# Mutational analysis of a nanobody designed against a Eubacteriales protein

The target is a predicted transcriptional regulator from Eubacteriales.

Target sequence: MAISYKKLWKMLIDKDLSKTELTRIAGLSTNAMAKLGRNEDVRVTTLEKLCTTLDCKLDDIVEFIPDQQQSERGD

Starting nanobody, numbered sequentially rather than by an antibody scheme: EVQLVESGGGLVQPGGSLRLSCAASGRTSFLGRVGWFRQAPGQEREFVALISSFSDRTDYSDSAKGRFTISRDNAKNTVYLQMNSLKPEDTGVYFCAAALIGPIEYAYWGQGTQVTVSS

All structures here are computed, and every binding outcome is inferred from their interfaces rather than measured.

## 1. F54I + G102E

Relative to the starting sequence, which is the initial working design, F54I + G102E is predicted to weaken association with the target. In CDR2, the binder's F54 rests against target residues M11, K15, L17 and L54, a largely nonpolar patch, while G102 in CDR3 forms a backbone-to-backbone hydrogen bond with target T53. The variant cannot be placed with confidence, so its contacts are unknown. Isoleucine may cover the patch less well than a ring, or glutamate may crowd a close backbone approach. Neither mutation is kept.

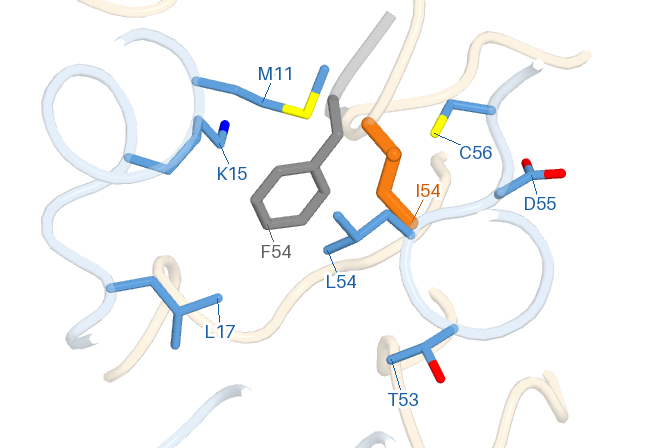
F54I near target M11, K15, L17 and L54, with the variant overlaid on the earlier pose, the old side chain gray, the new one orange and target residues blue. In every panel, a dashed line is a polar contact in that particular model; the text follows the consensus of the predictions, so the two can differ.

## 2. S29E + F54I

The predicted affinity conferred by S29E + F54I trails that of the working design, and the pair is discarded. The binder's S29, in CDR1, ordinarily hydrogen-bonds to the backbone of target K15, an interaction for which a glutamate carboxylate may be poorly suited. Again, no reliable pose emerges. F54I is common to both losses, which makes it suspect without isolating it.

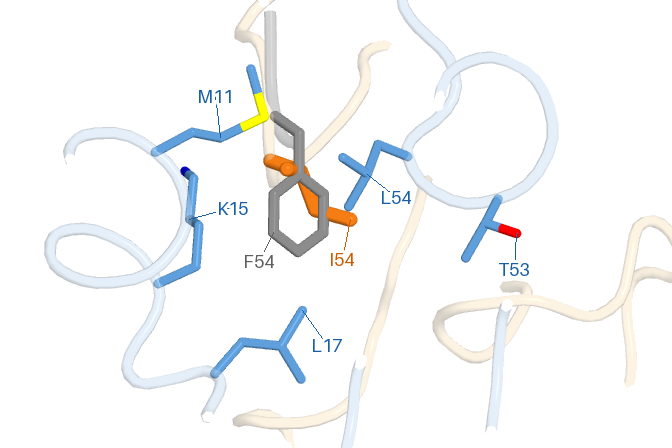
F54I with target M11, K15, L17, T53 and L54.

## 3. R33A + S55K

What R33A + S55K does to predicted binding is reduce it, so the working design stands. The binder's R33, in CDR1, forms a salt bridge with D55 in a target loop, and its S55, in CDR2, sits against the adjacent target C56. Alanine cannot supply the charge, and lysine may be too long for the space serine occupies. With the variant's placement uncertain, either explanation remains possible.

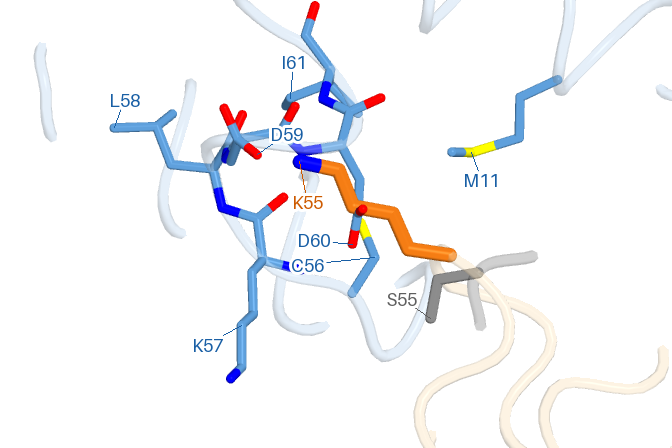
S55K overlaid on the earlier pose, near target M11, C56 and D60.

## 4. F30Y

Where F30Y is made, the binder's predicted affinity is roughly preserved. Both rings at this CDR1 position lie against target L17, E21 and I25, and the added hydroxyl finds no hydrogen bond to the target. The shared aromatic surface probably does the work. The working design retains F30.

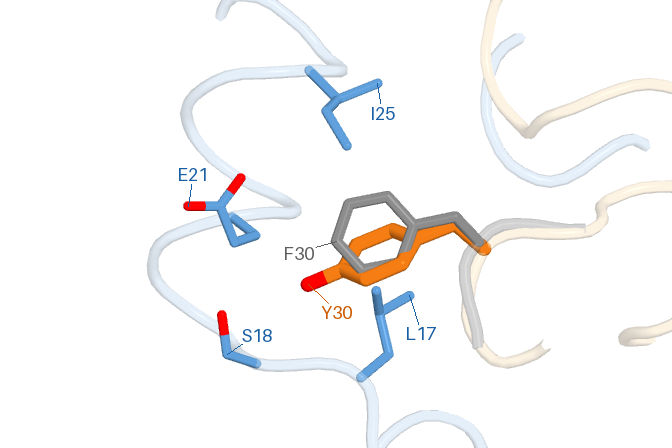
F30Y beside target L17, E21 and I25.

## 5. S52K + F54W

The S52K + F54W variant is predicted to be a worse binder than the working design and is set aside. In CDR2, the binder's S52 hydrogen-bonds to the backbone of target D55, close to the patch that F54 covers. Both replacements add bulk and could crowd this region, even though lysine complements the aspartate's charge. The model offers no dependable arrangement against which to check this.

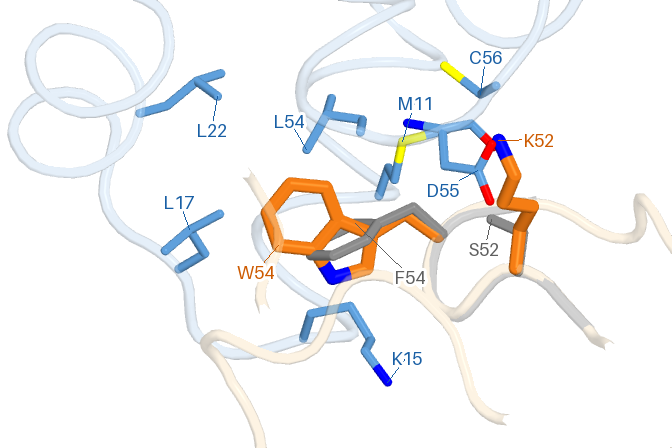
S52K + F54W overlaid on the earlier pose, among target M11, K15, L17, L54 and D55.

## 6. F54Y + I101L

Relative to the working design, F54Y + I101L greatly strengthens the predicted association. The binder's Y54 covers the same target residues as phenylalanine did: M11, K15, L17 and L54. In CDR3, L101 keeps isoleucine's contacts with target L17, I25 and T53 and also reaches target L54. Elsewhere, binder S52 settles against target D55, while framework R72 approaches the similarly charged target K15, a possible cost.

Leucine branches farther from the backbone than isoleucine and may fit this nonpolar surface better, although the two mutations' contributions cannot be separated. Both enter the working design.

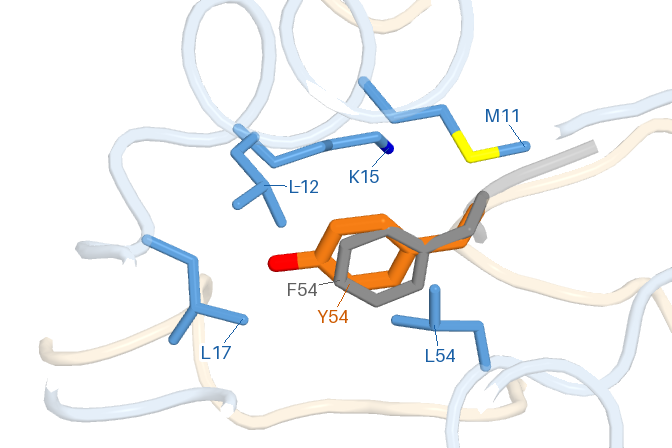
F54Y against target M11, K15, L17 and L54.

## 7. R57L

The predicted affinity conferred by R57L falls far below that of the working design. The binder's R57, in CDR2, forms a salt bridge with target D55 and leans on C56, despite lying near the positive target K57. Leucine only grazes target D55 and K57. Arginine's reach and charge pairing appear to be worth much more than relief from that repulsion, and R57 stays.

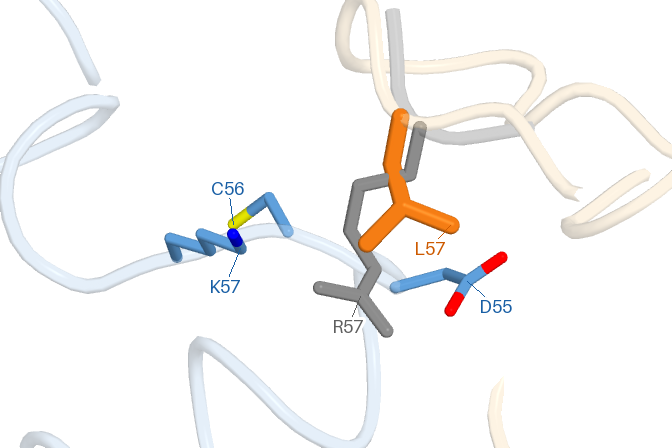
R57L near target D55, C56 and K57.

## 8. S53W

What S53W does to predicted binding is improve it. Serine at this CDR2 position makes only marginal contact with K15, on a target helix. Tryptophan packs against that lysine, and the binder's backbone at this position hydrogen-bonds to it. A broad indole ring can cover the aliphatic stem of a lysine, which plausibly explains the gain. W53 is carried forward.

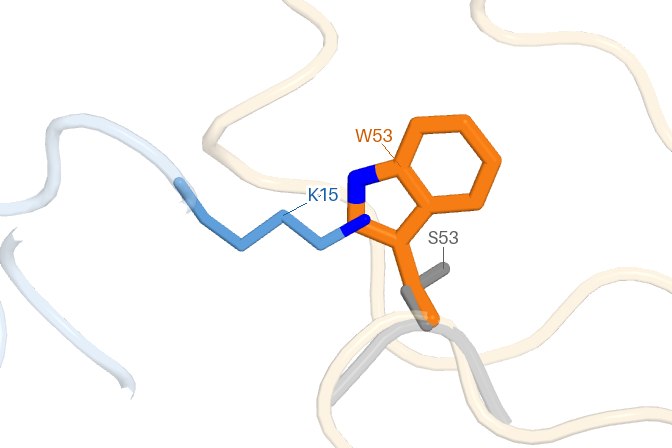
S53W beside target K15.

## 9. G32R + I104R

Where G32R + I104R is made, predicted affinity climbs. In CDR1, the binder's G32 scarcely meets target L54 and D55. R32 instead lies along target D55, forms a salt bridge with it, and hydrogen-bonds to the backbone of target T52 and T53. Binder R33 now also packs against D55, and binder S52 gains a hydrogen bond to that aspartate while losing one to the backbone of target L54.

Arginine suits a site where an acidic residue adjoins the backbone carbonyls at the end of a helix. Position 104, in CDR3, makes no persistent target contact with either side chain, so the contacts point to R32, though no variant tests it alone. The working design takes both mutations.

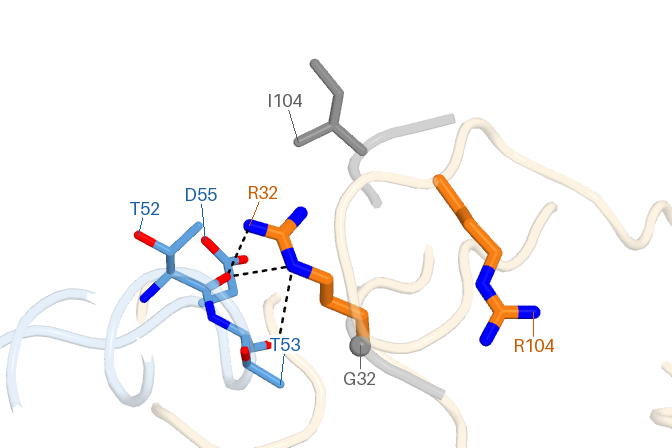
G32R + I104R, with target T52, T53 and D55.

## 10. Y54F + S55Y

The Y54F + S55Y variant is predicted to be a much worse binder than the working design, which remains unchanged. The binder's S55 hydrogen-bonds to the backbone of target D55 and nestles against C56, where a tyrosine ring may not fit. Y54F removes only a hydroxyl from the ring covering target M11, K15, L17 and L54. Crowding at binder position 55 would agree with trial 3, but both trials involve paired mutations and neither gives a trustworthy pose.

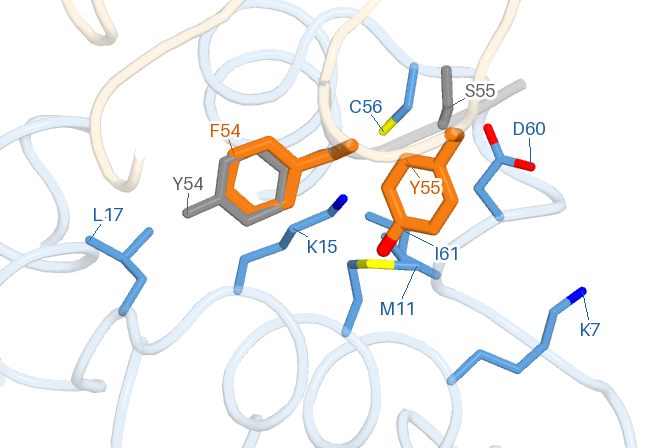
Y54F + S55Y near target M11, K15, L17, C56 and D60.

## 11. S29N

Relative to the working design, S29N weakens the modelled association. By this stage the binder's S29 hydrogen-bonds to the backbone of target K15 and D16 and packs against L17. Asparagine keeps only the bond to D16. Framework N74 also loses its hydrogen bond to target K15, and binder R57 shifts its salt bridge from target D55 to D60. The larger side chain may slightly displace the binder, so serine is retained.

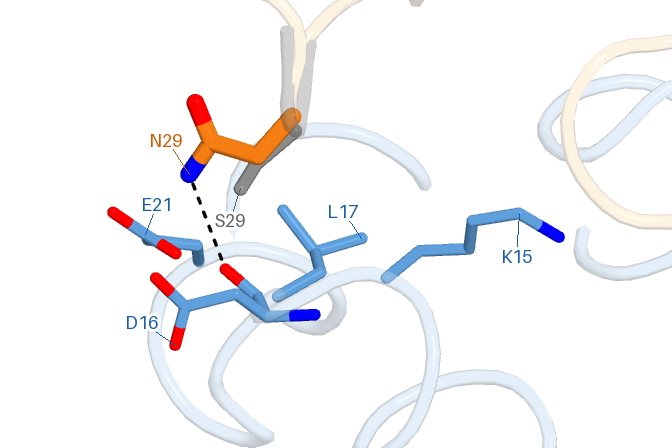
S29N near target K15, D16, L17 and E21.

## 12. W53S + L101I

The predicted affinity conferred by W53S + L101I, which restores two starting residues, trails far behind that of the working design. Binder S53 preserves the backbone hydrogen bond to target K15 but loses the packing, suggesting that tryptophan's advantage lies in its ring. Binder I101 still meets target L17 and I25 but no longer T53 or L54.

The changes spread further: binder R32 loses its bonds to the backbone of target T52 and T53, and R33 stops packing on target D55, although R57 gains a salt bridge with target D60. The packing residues may therefore help to position the polar ones. Neither reversion is adopted.

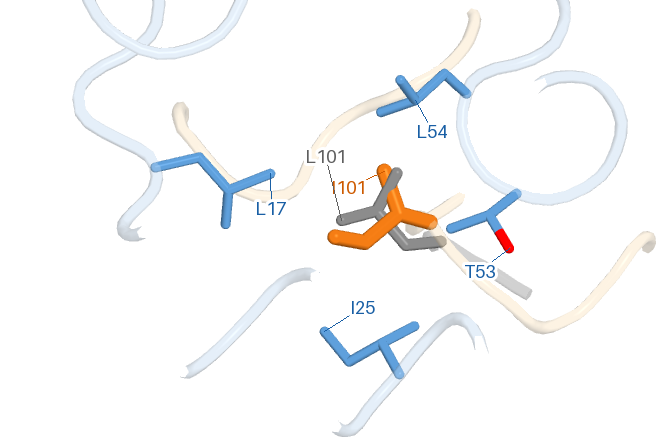
L101I beside target L17, I25, T53 and L54.

## 13. R33G + Y54G

What R33G + Y54G does to predicted binding is reduce it sharply, and the pair is dropped. The mutations remove both the binder arginine that packs and pairs with target D55 and the ring that covers target M11, K15, L17 and L54. Glycine can replace neither side chain and may also loosen the loops. The variant has no well-defined position on the target.

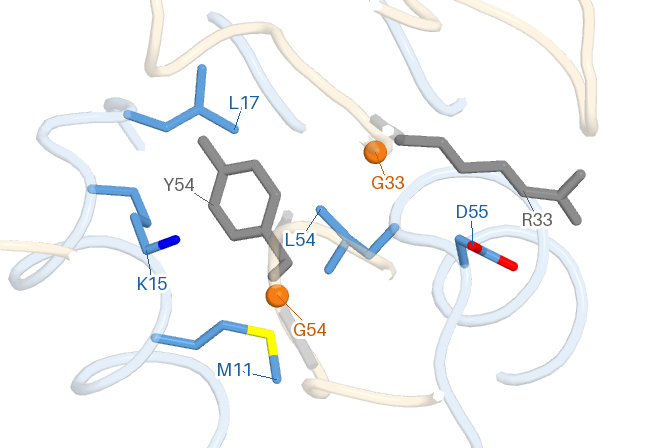
R33G + Y54G overlaid on the earlier pose, near target M11, K15, L17, L54 and D55.

## 14. Y54R + G102Q

Where Y54R + G102Q is made, predicted affinity drops steeply, leaving the working design in place. Arginine would bring a positive charge to the nonpolar patch under the binder's Y54, next to target K15. The binder's G102 now only brushes target I25 and T53, but there may still be little room for glutamine. Both explanations are tentative because the modelled pose is unreliable.

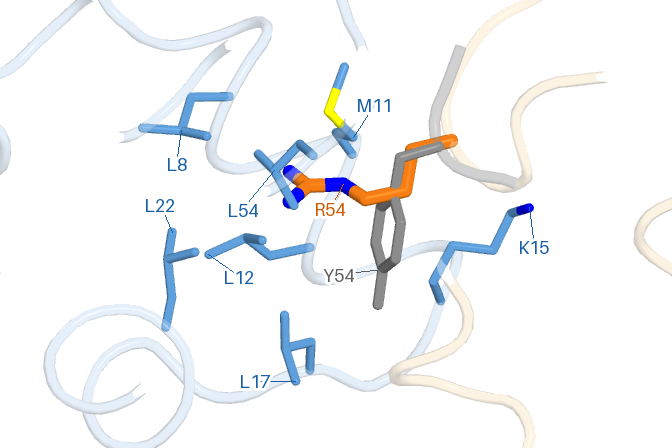
Y54R overlaid on the earlier pose, among target M11, K15, L17 and L54.

## 15. Y54V + L101Y

The Y54V + L101Y variant is predicted to bind far more weakly than the working design and is not retained. Binder residues Y54 and L101 both contact target L17 and L54, with Y54 extending to M11 and K15, and L101 to I25 and T53. Valine may underfill the first site and tyrosine overfill the second. No confident complex is obtained to distinguish these possibilities.

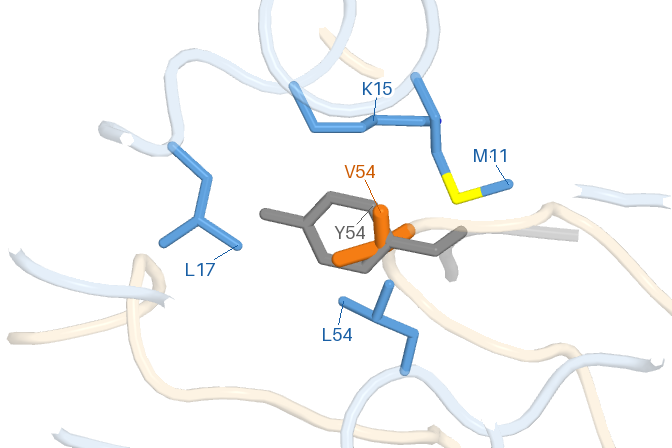
Y54V with target M11, K15, L17 and L54.

## 16. S52Q + Y54F

Relative to the working design, S52Q + Y54F greatly weakens the predicted association, and neither mutation is kept. Binder F54 contacts the same target residues as tyrosine. Q52 still lies against target D55 but lacks serine's hydrogen bonds to that residue and its backbone. Binder S29 also loses its bonds to the backbone of target K15 and D16, and R32 its bond to that of target T52. The longer glutamine may disturb this network, although a contribution from the missing tyrosine hydroxyl cannot be excluded.

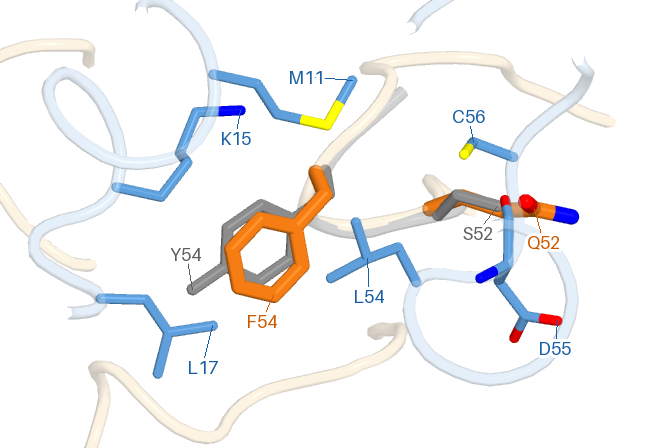
S52Q + Y54F near target M11, K15, L17, L54 and D55.

## The resulting design and what the target favors

The best design, reached in trial 9, carries G32R + S53W + F54Y + I101L + I104R. It is predicted to bind far better than the starting nanobody, with moderate confidence in the modelled interface.

Its sequence is: EVQLVESGGGLVQPGGSLRLSCAASGRTSFLRRVGWFRQAPGQEREFVALISWYSDRTDYSDSAKGRFTISRDNAKNTVYLQMNSLKPEDTGVYFCAAALLGPREYAYWGQGTQVTVSS

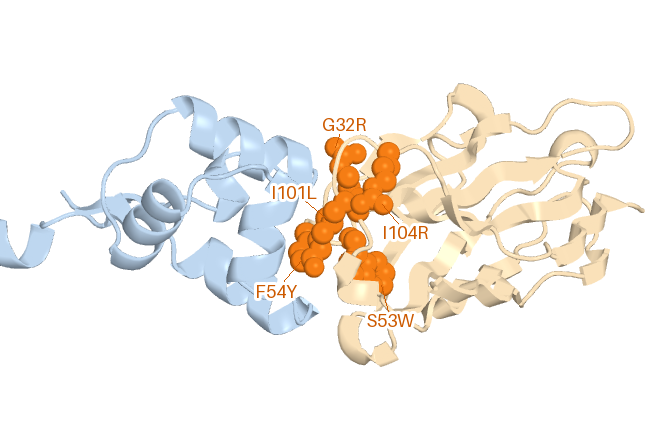
The whole final complex, with the target pale blue, the binder pale orange and side chains that differ from the start as orange spheres.

The predictions favor close packing across the target surface around M11, L17, I25 and L54. On the binder, this means phenylalanine or tyrosine at 30, tryptophan at 53 against target K15, and tyrosine at 54 together with leucine at 101. The value of Y54 over phenylalanine is unresolved, since that exchange is never made alone.

Target D55 is the polar center of the interface. The models favor surrounding it with binder arginines at 32, 33 and 57, with the most direct evidence for R57. They also favor small serines at binder positions 29, 52 and 55, where the target's backbone offers hydrogen bonds at close range. R104 has no evident role in contact.

The changes to avoid, by these predictions, are removing the arginines around target D55, enlarging those serines or binder G102, and replacing the ring at binder position 54 with a small, branched or charged side chain. Apart from R57L and S29N, these cautions rest on paired mutations and apply less certainly to any single position.